# Side-chain requirements for a minibinder against the IMPACT RWD domain

The site considered here, on the RWD domain of human protein IMPACT, poses a mixed chemical problem. Its strands expose hydrophobic side chains next to polar amides, while a neighbouring helix presents both positive and negative charge. A binder must cover the nonpolar surface without leaving buried polar groups short of partners.

Target sequence: EEIEAMAAIYGEEWCVIDDCAKIFCIRISDDIDDPKWTLCLQVMLPNEYPGTAPPIYQLNAPWLKGQERADLSNSLEEIYIQNIGESILYLWVEKIRDVLIQK

Starting minibinder sequence: MKTLAEEILDNYEEGLEQYARKPLSPEDFATVAAFFLVLFKWELRQNGIDESDPVFEAAVSALERLIERLAAQ

The predicted pose of the binder on its target:
């Protein structure tokens, strides 16, 4: 299932904040060994996810503000819209990583 | 210069304000707000600011006031 796969893929970067409420955190960096940019994606998976609802999410990075924050949010929401009914957390994490790499 | 708690709070406030601009029902916004409060408290604790620190209550109250303001608009 998606939660088990994410924990296996991301290891120590994956964190369970509240298993009952399905609240998780993933730490994402541009480079594993010498990160310049780090962002924590924090999500809550509602019962309707992935079928008819996206994750509720918070983009947690002190440097992420204004239009840059809005653009990243829009990118994640577009990914959800293009993949309704599918598990999308991996796609969101890797999109964020691509954005951090391009900075 | 901002304290750590103020930096964390700024990020959560901006995220919540961006959600408030979406066409959400009051019930859906309340769910988002509850999620943000749980996360904020968790993050303060991860940074060594727990309920024994007076900064904790001050920071949580500030986020709660923003939630009330956004819910009323």
């Amino acid at each position: 299932e998606e939660i088990e796969a994410m924990a296996a893929i991301y290891g120590e970067e994956w964190c369970v904040i509240d298993d009952c409420a399905k609240i998780f955190c993933i730490r994402i960096s541009d480079d594993i060994d010498d990160p310049k940019w780090t962002l924590c994606l924090q999500v809550m998976l509602p019962n309707e996810y992935p079928g008819t609802a996206p994750p509720i999410y918070q983009l947690n990075a002190p440097w992420l503000k204004g239009q840059e924050r809005a653009d990243l949010s829009n990118s994640l929401e577009e990914i959800y819209i293009q993949n309704i009914g599918e598990s999308i957390l991996y796609l969101w994490v890797e999109k964020i990583r691509d954005v951090l790499i391009q900075k | 210069m901002k304290t750590l708690a103020e930096e964390i709070l700024d990020n959560y406030e901006e995220g919540l304000e961006q959600y408030a601009r979406k066409p959400l029902s009051p019930e859906d916004f309340a769910t988002v707000a509850a999620f943000f409060l749980v996360l904020f408290k968790w993050e303060l604790r991860q940074n060594g600011i727990d309920e024994s620190d007076p900064v904790f209550e001050a920071a949580v109250s500030a986020l709660e006031r923003l939630i009330e303001r956004l819910a009323a608009q």

All structures and binding effects described here are computed predictions, not measurements.

The 73-residue binder begins with its first helix against the target's Y57, Q58 and R69, and its second across the target's I17, I23, M44 and I56. Each trial alters the binder, starting from the best design so far.

## The first helix, the following loop and the target's charged helix

As a result of G15->E/V32->N/E43->Q, much predicted affinity is lost. In the first helix, G15 only grazes the target's Q58 and R69, whereas glutamate hydrogen-bonds to Q58 and the L59 backbone and forms a salt bridge with R69. In the second, N32 still meets the target's I56 and Q43 still bonds to its N60. However, the binder's N11 loses its bond to Q58, and its Y19 loses contact with I56 and a bond to the Y57 backbone. Crowding at position 15 or a polar amide against I56 could be responsible, but the trial cannot separate the edits.

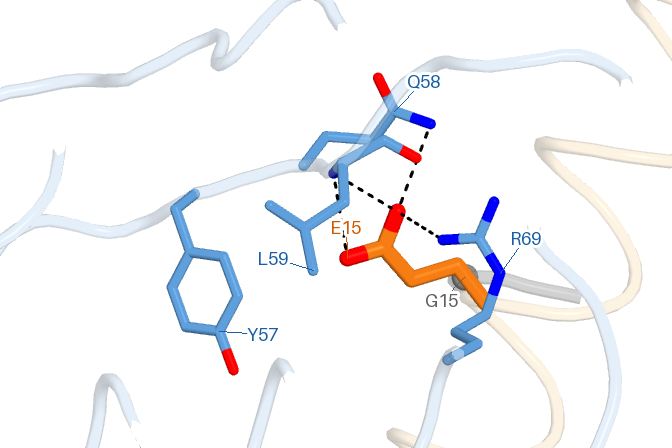
G15->E beside the target's Q58, L59 and R69, with the old side chain gray, the new one orange and target residues blue. These views use one predicted model apiece and draw its polar contacts as dashes; the text goes by what most predictions agree on, which may be fewer bonds.

Binding after E14->Y/Q18->D/K22->R is predicted to be about the same. Tyrosine keeps E14's packing against the target's K65 and R69 but drops its bond to the G66 backbone. D18 turns a packing contact with R69 into a salt bridge, and R22, in the loop, retains a salt bridge to the target's E77 while adding a bond to Y57. Gains and losses may cancel, and the edits are not kept.

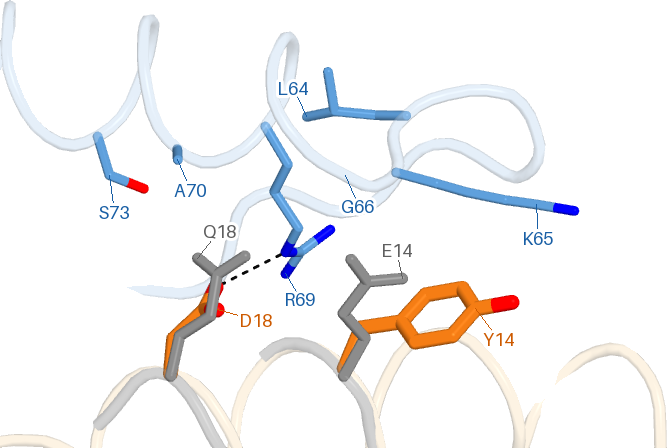
E14->Y and Q18->D near the target's K65, G66 and R69.

In the K22->V variant, the modelled association is about as strong as in the starting design. Valine gives up the salt bridge to the target's E77 and finds no lasting contact, suggesting that this ion pair contributes little here.

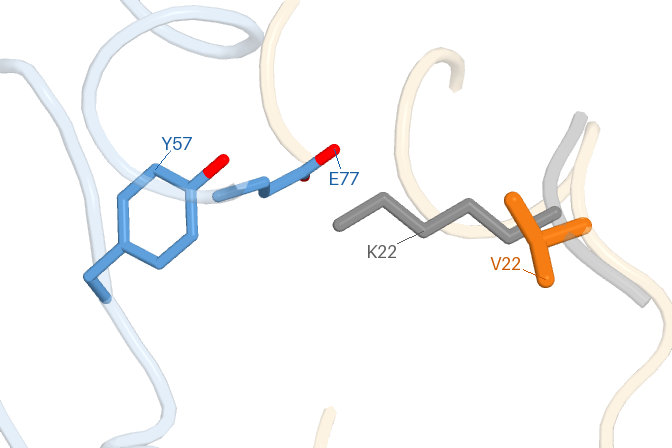
K22->V with the target's Y57 and E77.

The K22->M variant's predicted affinity also stays level. Methionine likewise forfeits the salt bridge, while the binder's N11 gains a bond to the target's L59 backbone. Exposed ion pairs often yield little because water competes for both charges. Lysine stays.

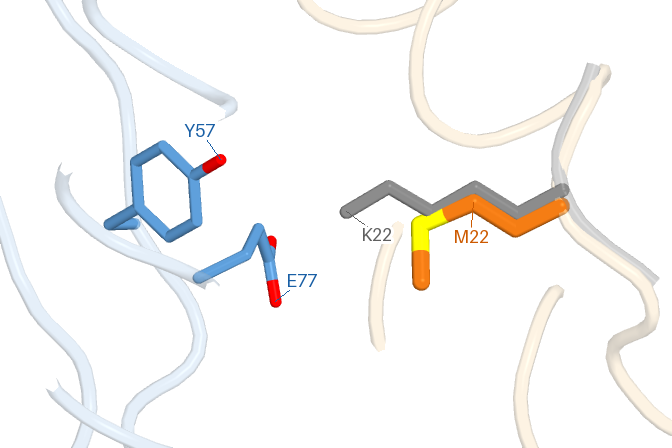
K22->M with the target's Y57 and E77.

Q18->H appears beneficial to predicted binding and is carried forward. Glutamine rests against the target's R69, whereas histidine hydrogen-bonds to Y57 and E77, linking a target strand to the helix. The backbone of the binder's N11 also gains a bond to R69. The rigid imidazole, able both to donate and to accept hydrogen bonds, plausibly suits this pair of partners.

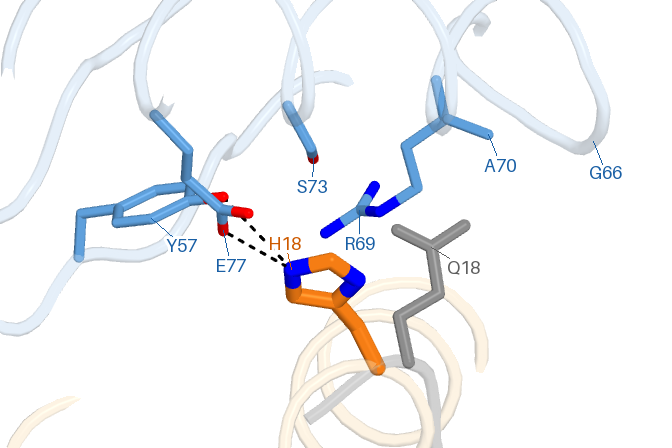
Q18->H among the target's Y57, R69, S73 and E77.

## Contacts around the target's Q58 and E77

The computed outcome for F36->H, compared with the best design so far, is a wash. Phenylalanine in the second helix lies against the target's Q58, while histidine only brushes Y57 and Q58. The binder's L39 shifts from Q58 to the target's I17, so neighbouring packing may absorb the change. F36 is retained.

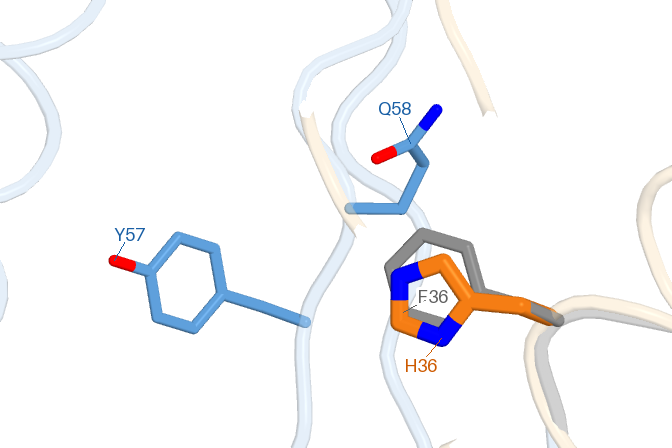
F36->H beside the target's Y57 and Q58.

With N11->Y, predicted affinity falls sharply. This first-helix asparagine bonds to the target's Q58 and to the backbone of L59 and A61. Tyrosine instead lies against N60 and P62, bonding to N60 and, through its own backbone, to Q58. The ring is probably too large to sit where the short amide satisfies the target's main chain.

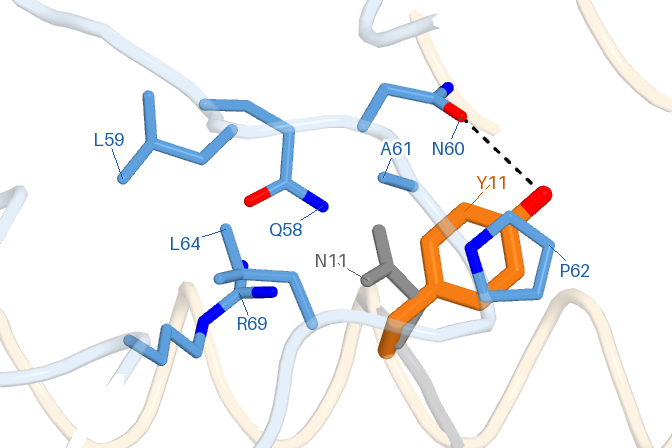
N11->Y among the target's Q58, L59, N60, A61 and P62.

Binding after N11->S is expected to be essentially unchanged. Serine also loses the bonds to the target's L59 and A61, but keeps a side-chain bond to Q58 and uses its backbone to reach Q58 and R69. Those lost bonds alone therefore seem not to explain the tyrosine result, and small size with a polar group for Q58 may matter more. N11 remains.

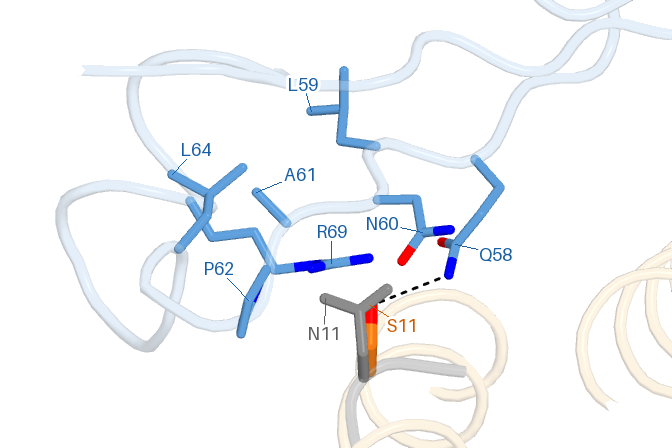
N11->S among the target's Q58, L59, A61 and R69.

In the K22->N variant, predicted binding is weaker than in the best design so far. The salt bridge to the target's E77 disappears, but valine and methionine shed it without penalty. The difference may lie in asparagine itself or in the presence of the binder's H18, which now also engages E77. The contacts do not settle this.

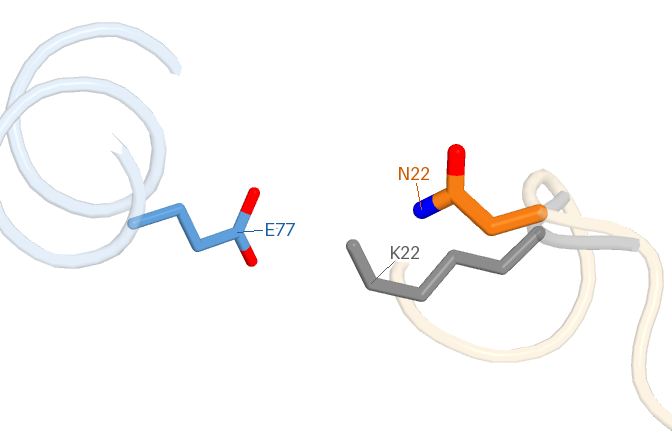
K22->N with the target's E77.

## The interface rim and the polar contacts of the first helix

The E7->I/W42->Y/E43->T variant's predicted affinity rises above that of the best design so far, and all three edits are kept. E7 in the first helix has no stable partner, whereas isoleucine meets the nonpolar ring of the target's P62. In the second helix, tyrosine preserves tryptophan's contact with the target's I17, and threonine bonds to the target's Q42 where glutamate bonded to N60. The added hydrophobic contact is an attractive explanation, but no edit is tested alone.

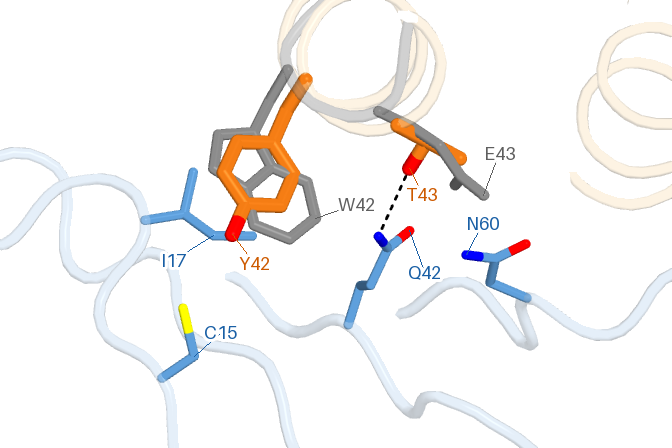
W42->Y and E43->T near the target's C15, I17, Q42 and N60.

On this new background, N11->S again appears inconsequential for modelled binding and is not adopted. Serine loses the bond to the target's A61 backbone but bonds to Q58, R69 and the L59 backbone, supporting the view that either small polar residue serves.

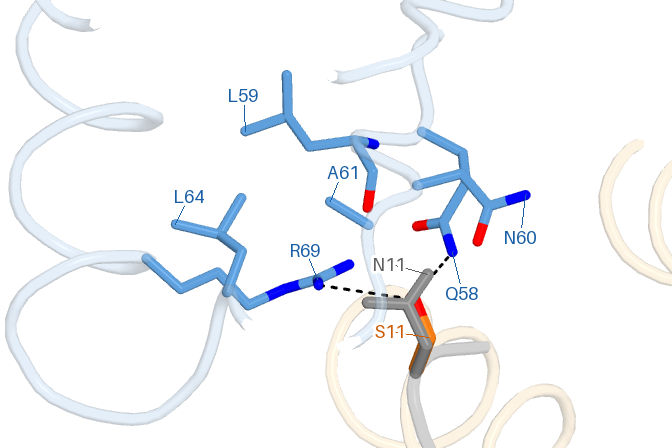
N11->S with the target's Q58, L59, A61 and R69.

Against the best design so far, the predicted outcome for H18->R is neither gain nor loss. Arginine exchanges histidine's hydrogen bonds to the target's Y57 and E77 for a salt bridge with E77, a bond to N74 and packing against S73. Both residues reach E77, which may explain their equivalence. Histidine is kept.

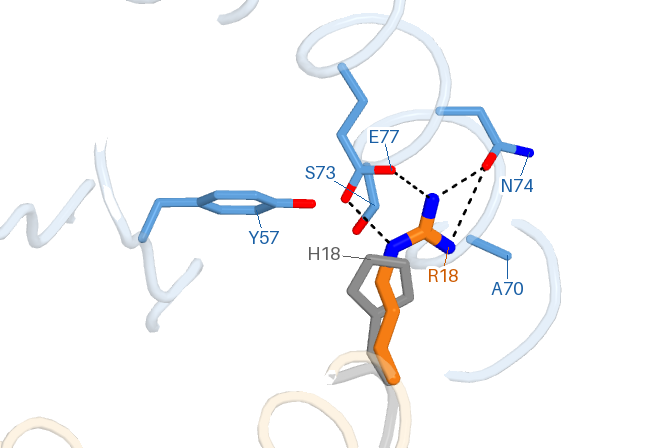
H18->R among the target's Y57, S73, N74 and E77.

## The hydrophobic face of the strands and its polar neighbours

As a result of F35->V, a little predicted affinity is gained, and the edit is carried forward. This second-helix phenylalanine touches the target's I23, V43, M44, I56 and Y57. Valine reaches only M44 and I56, but the binder's V38 now settles against I23. The smaller side chain may let the helix seat more comfortably.

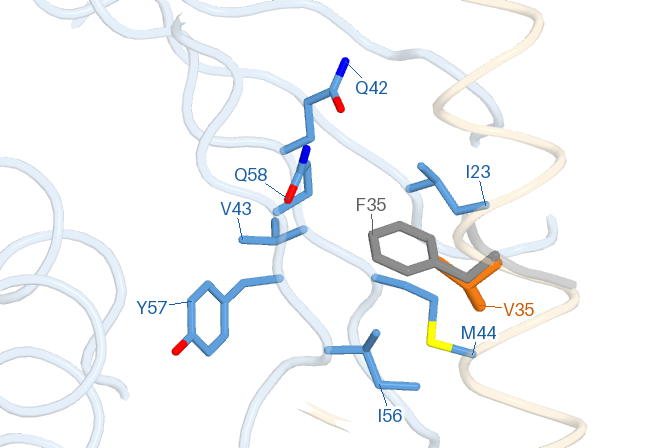
F35->V over the target's I23, V43, M44, I56 and Y57.

Computed binding after T31->M is about the same. Threonine in the second helix scarcely reaches the target's I56, while methionine lies against it. The binder's V32 and V35 already contact I56, so further coverage may add little. T31 stays.

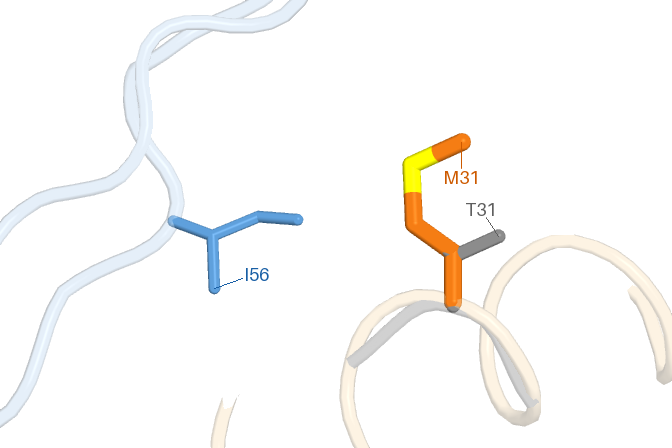
T31->M beside the target's I56.

In the E14->D/H18->N/F36->I variant, the modelled association is weaker than in the best design so far. The shorter aspartate keeps the target's R69 but loses K65 and the G66 backbone. N18 preserves the bonds to the target's Y57 and E77, while I36 loses contact with Q58. The binder's N11 also gives up bonds to Q58 and L59, and its Y19 leaves I56. Several small losses may accumulate, though none can be singled out.

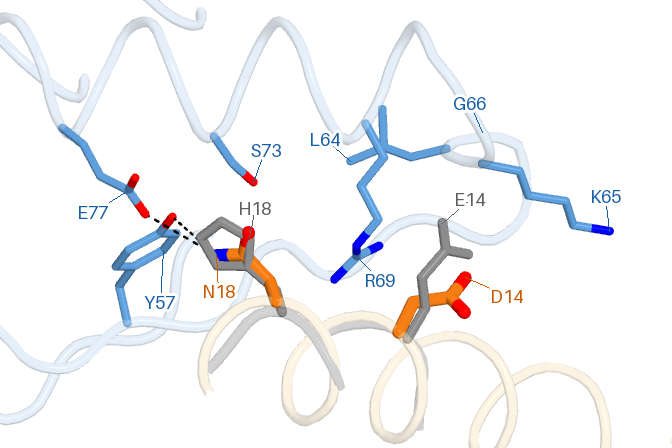
H18->N and E14->D near the target's Y57, K65, G66, R69 and E77.

The Y12->H/V55->D/E64->K variant's affinity is expected to stay level, and the edits are set aside. Histidine in the first helix keeps tyrosine's packing against the target's Q58 but loses its bond to Q42 and its contact with N60. The binder's T43 gains a bond to N60, perhaps in compensation. Binder positions 55 and 64, in the third helix, have no persistent target contact before or after.

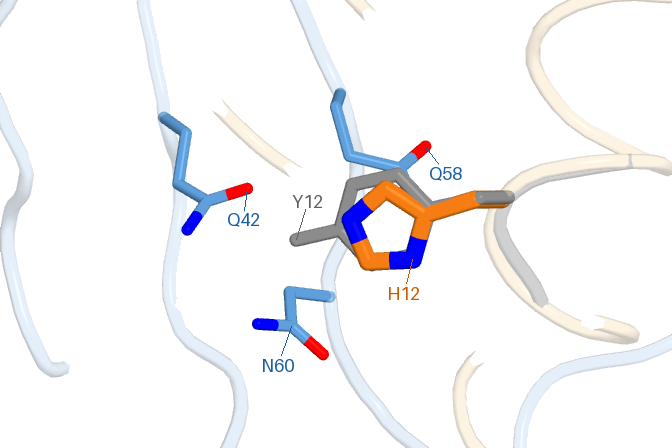
Y12->H with the target's Q42, Q58 and N60.

## The interface as a whole

The best design overall carries E7->I/Q18->H/F35->V/W42->Y/E43->T. It is predicted to bind far better than the starting design, with a confidently modelled interface.

Final sequence: MKTLAEIILDNYEEGLEHYARKPLSPEDFATVAAVFLVLFKYTLRQNGIDESDPVFEAAVSALERLIERLAAQ

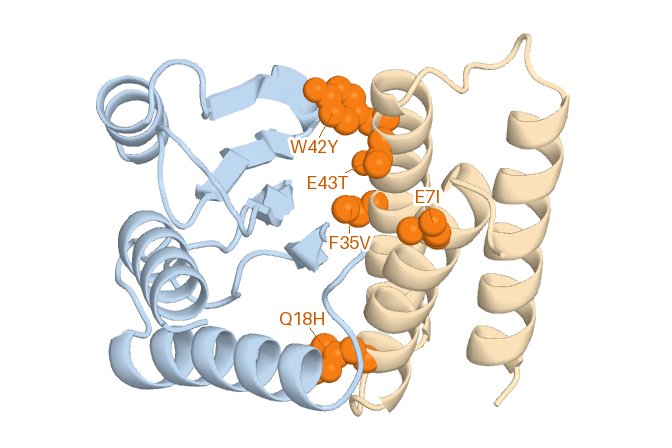
The final complex, with the target pale blue, the binder pale orange and side chains that differ from the start as orange spheres.

Along the binder's first helix, the predictions favor a small polar residue at position 11, asparagine or serine, for the target's Q58 and nearby backbone, and histidine or arginine at position 18 to reach its E77. The binder's E14 and Y19 accompany these with bonds to the target's main chain. Along the second helix, they favor modest hydrophobic side chains, with valines at 32, 35 and 38 covering the target's I56, M44 and I23. The binder's I7, Y42 and T43 are favored as a set, while positions 12, 31 and 36 show some tolerance.

The predictions argue against a bulky ring at position 11 and, at least alongside H18, asparagine at 22. They also disfavor the combination that fills position 15 with glutamate and makes 32 polar, and the one that shrinks 14, 18 and 36. In these models, the target rewards side chains that fit without disturbing their neighbours more reliably than it rewards additional contacts.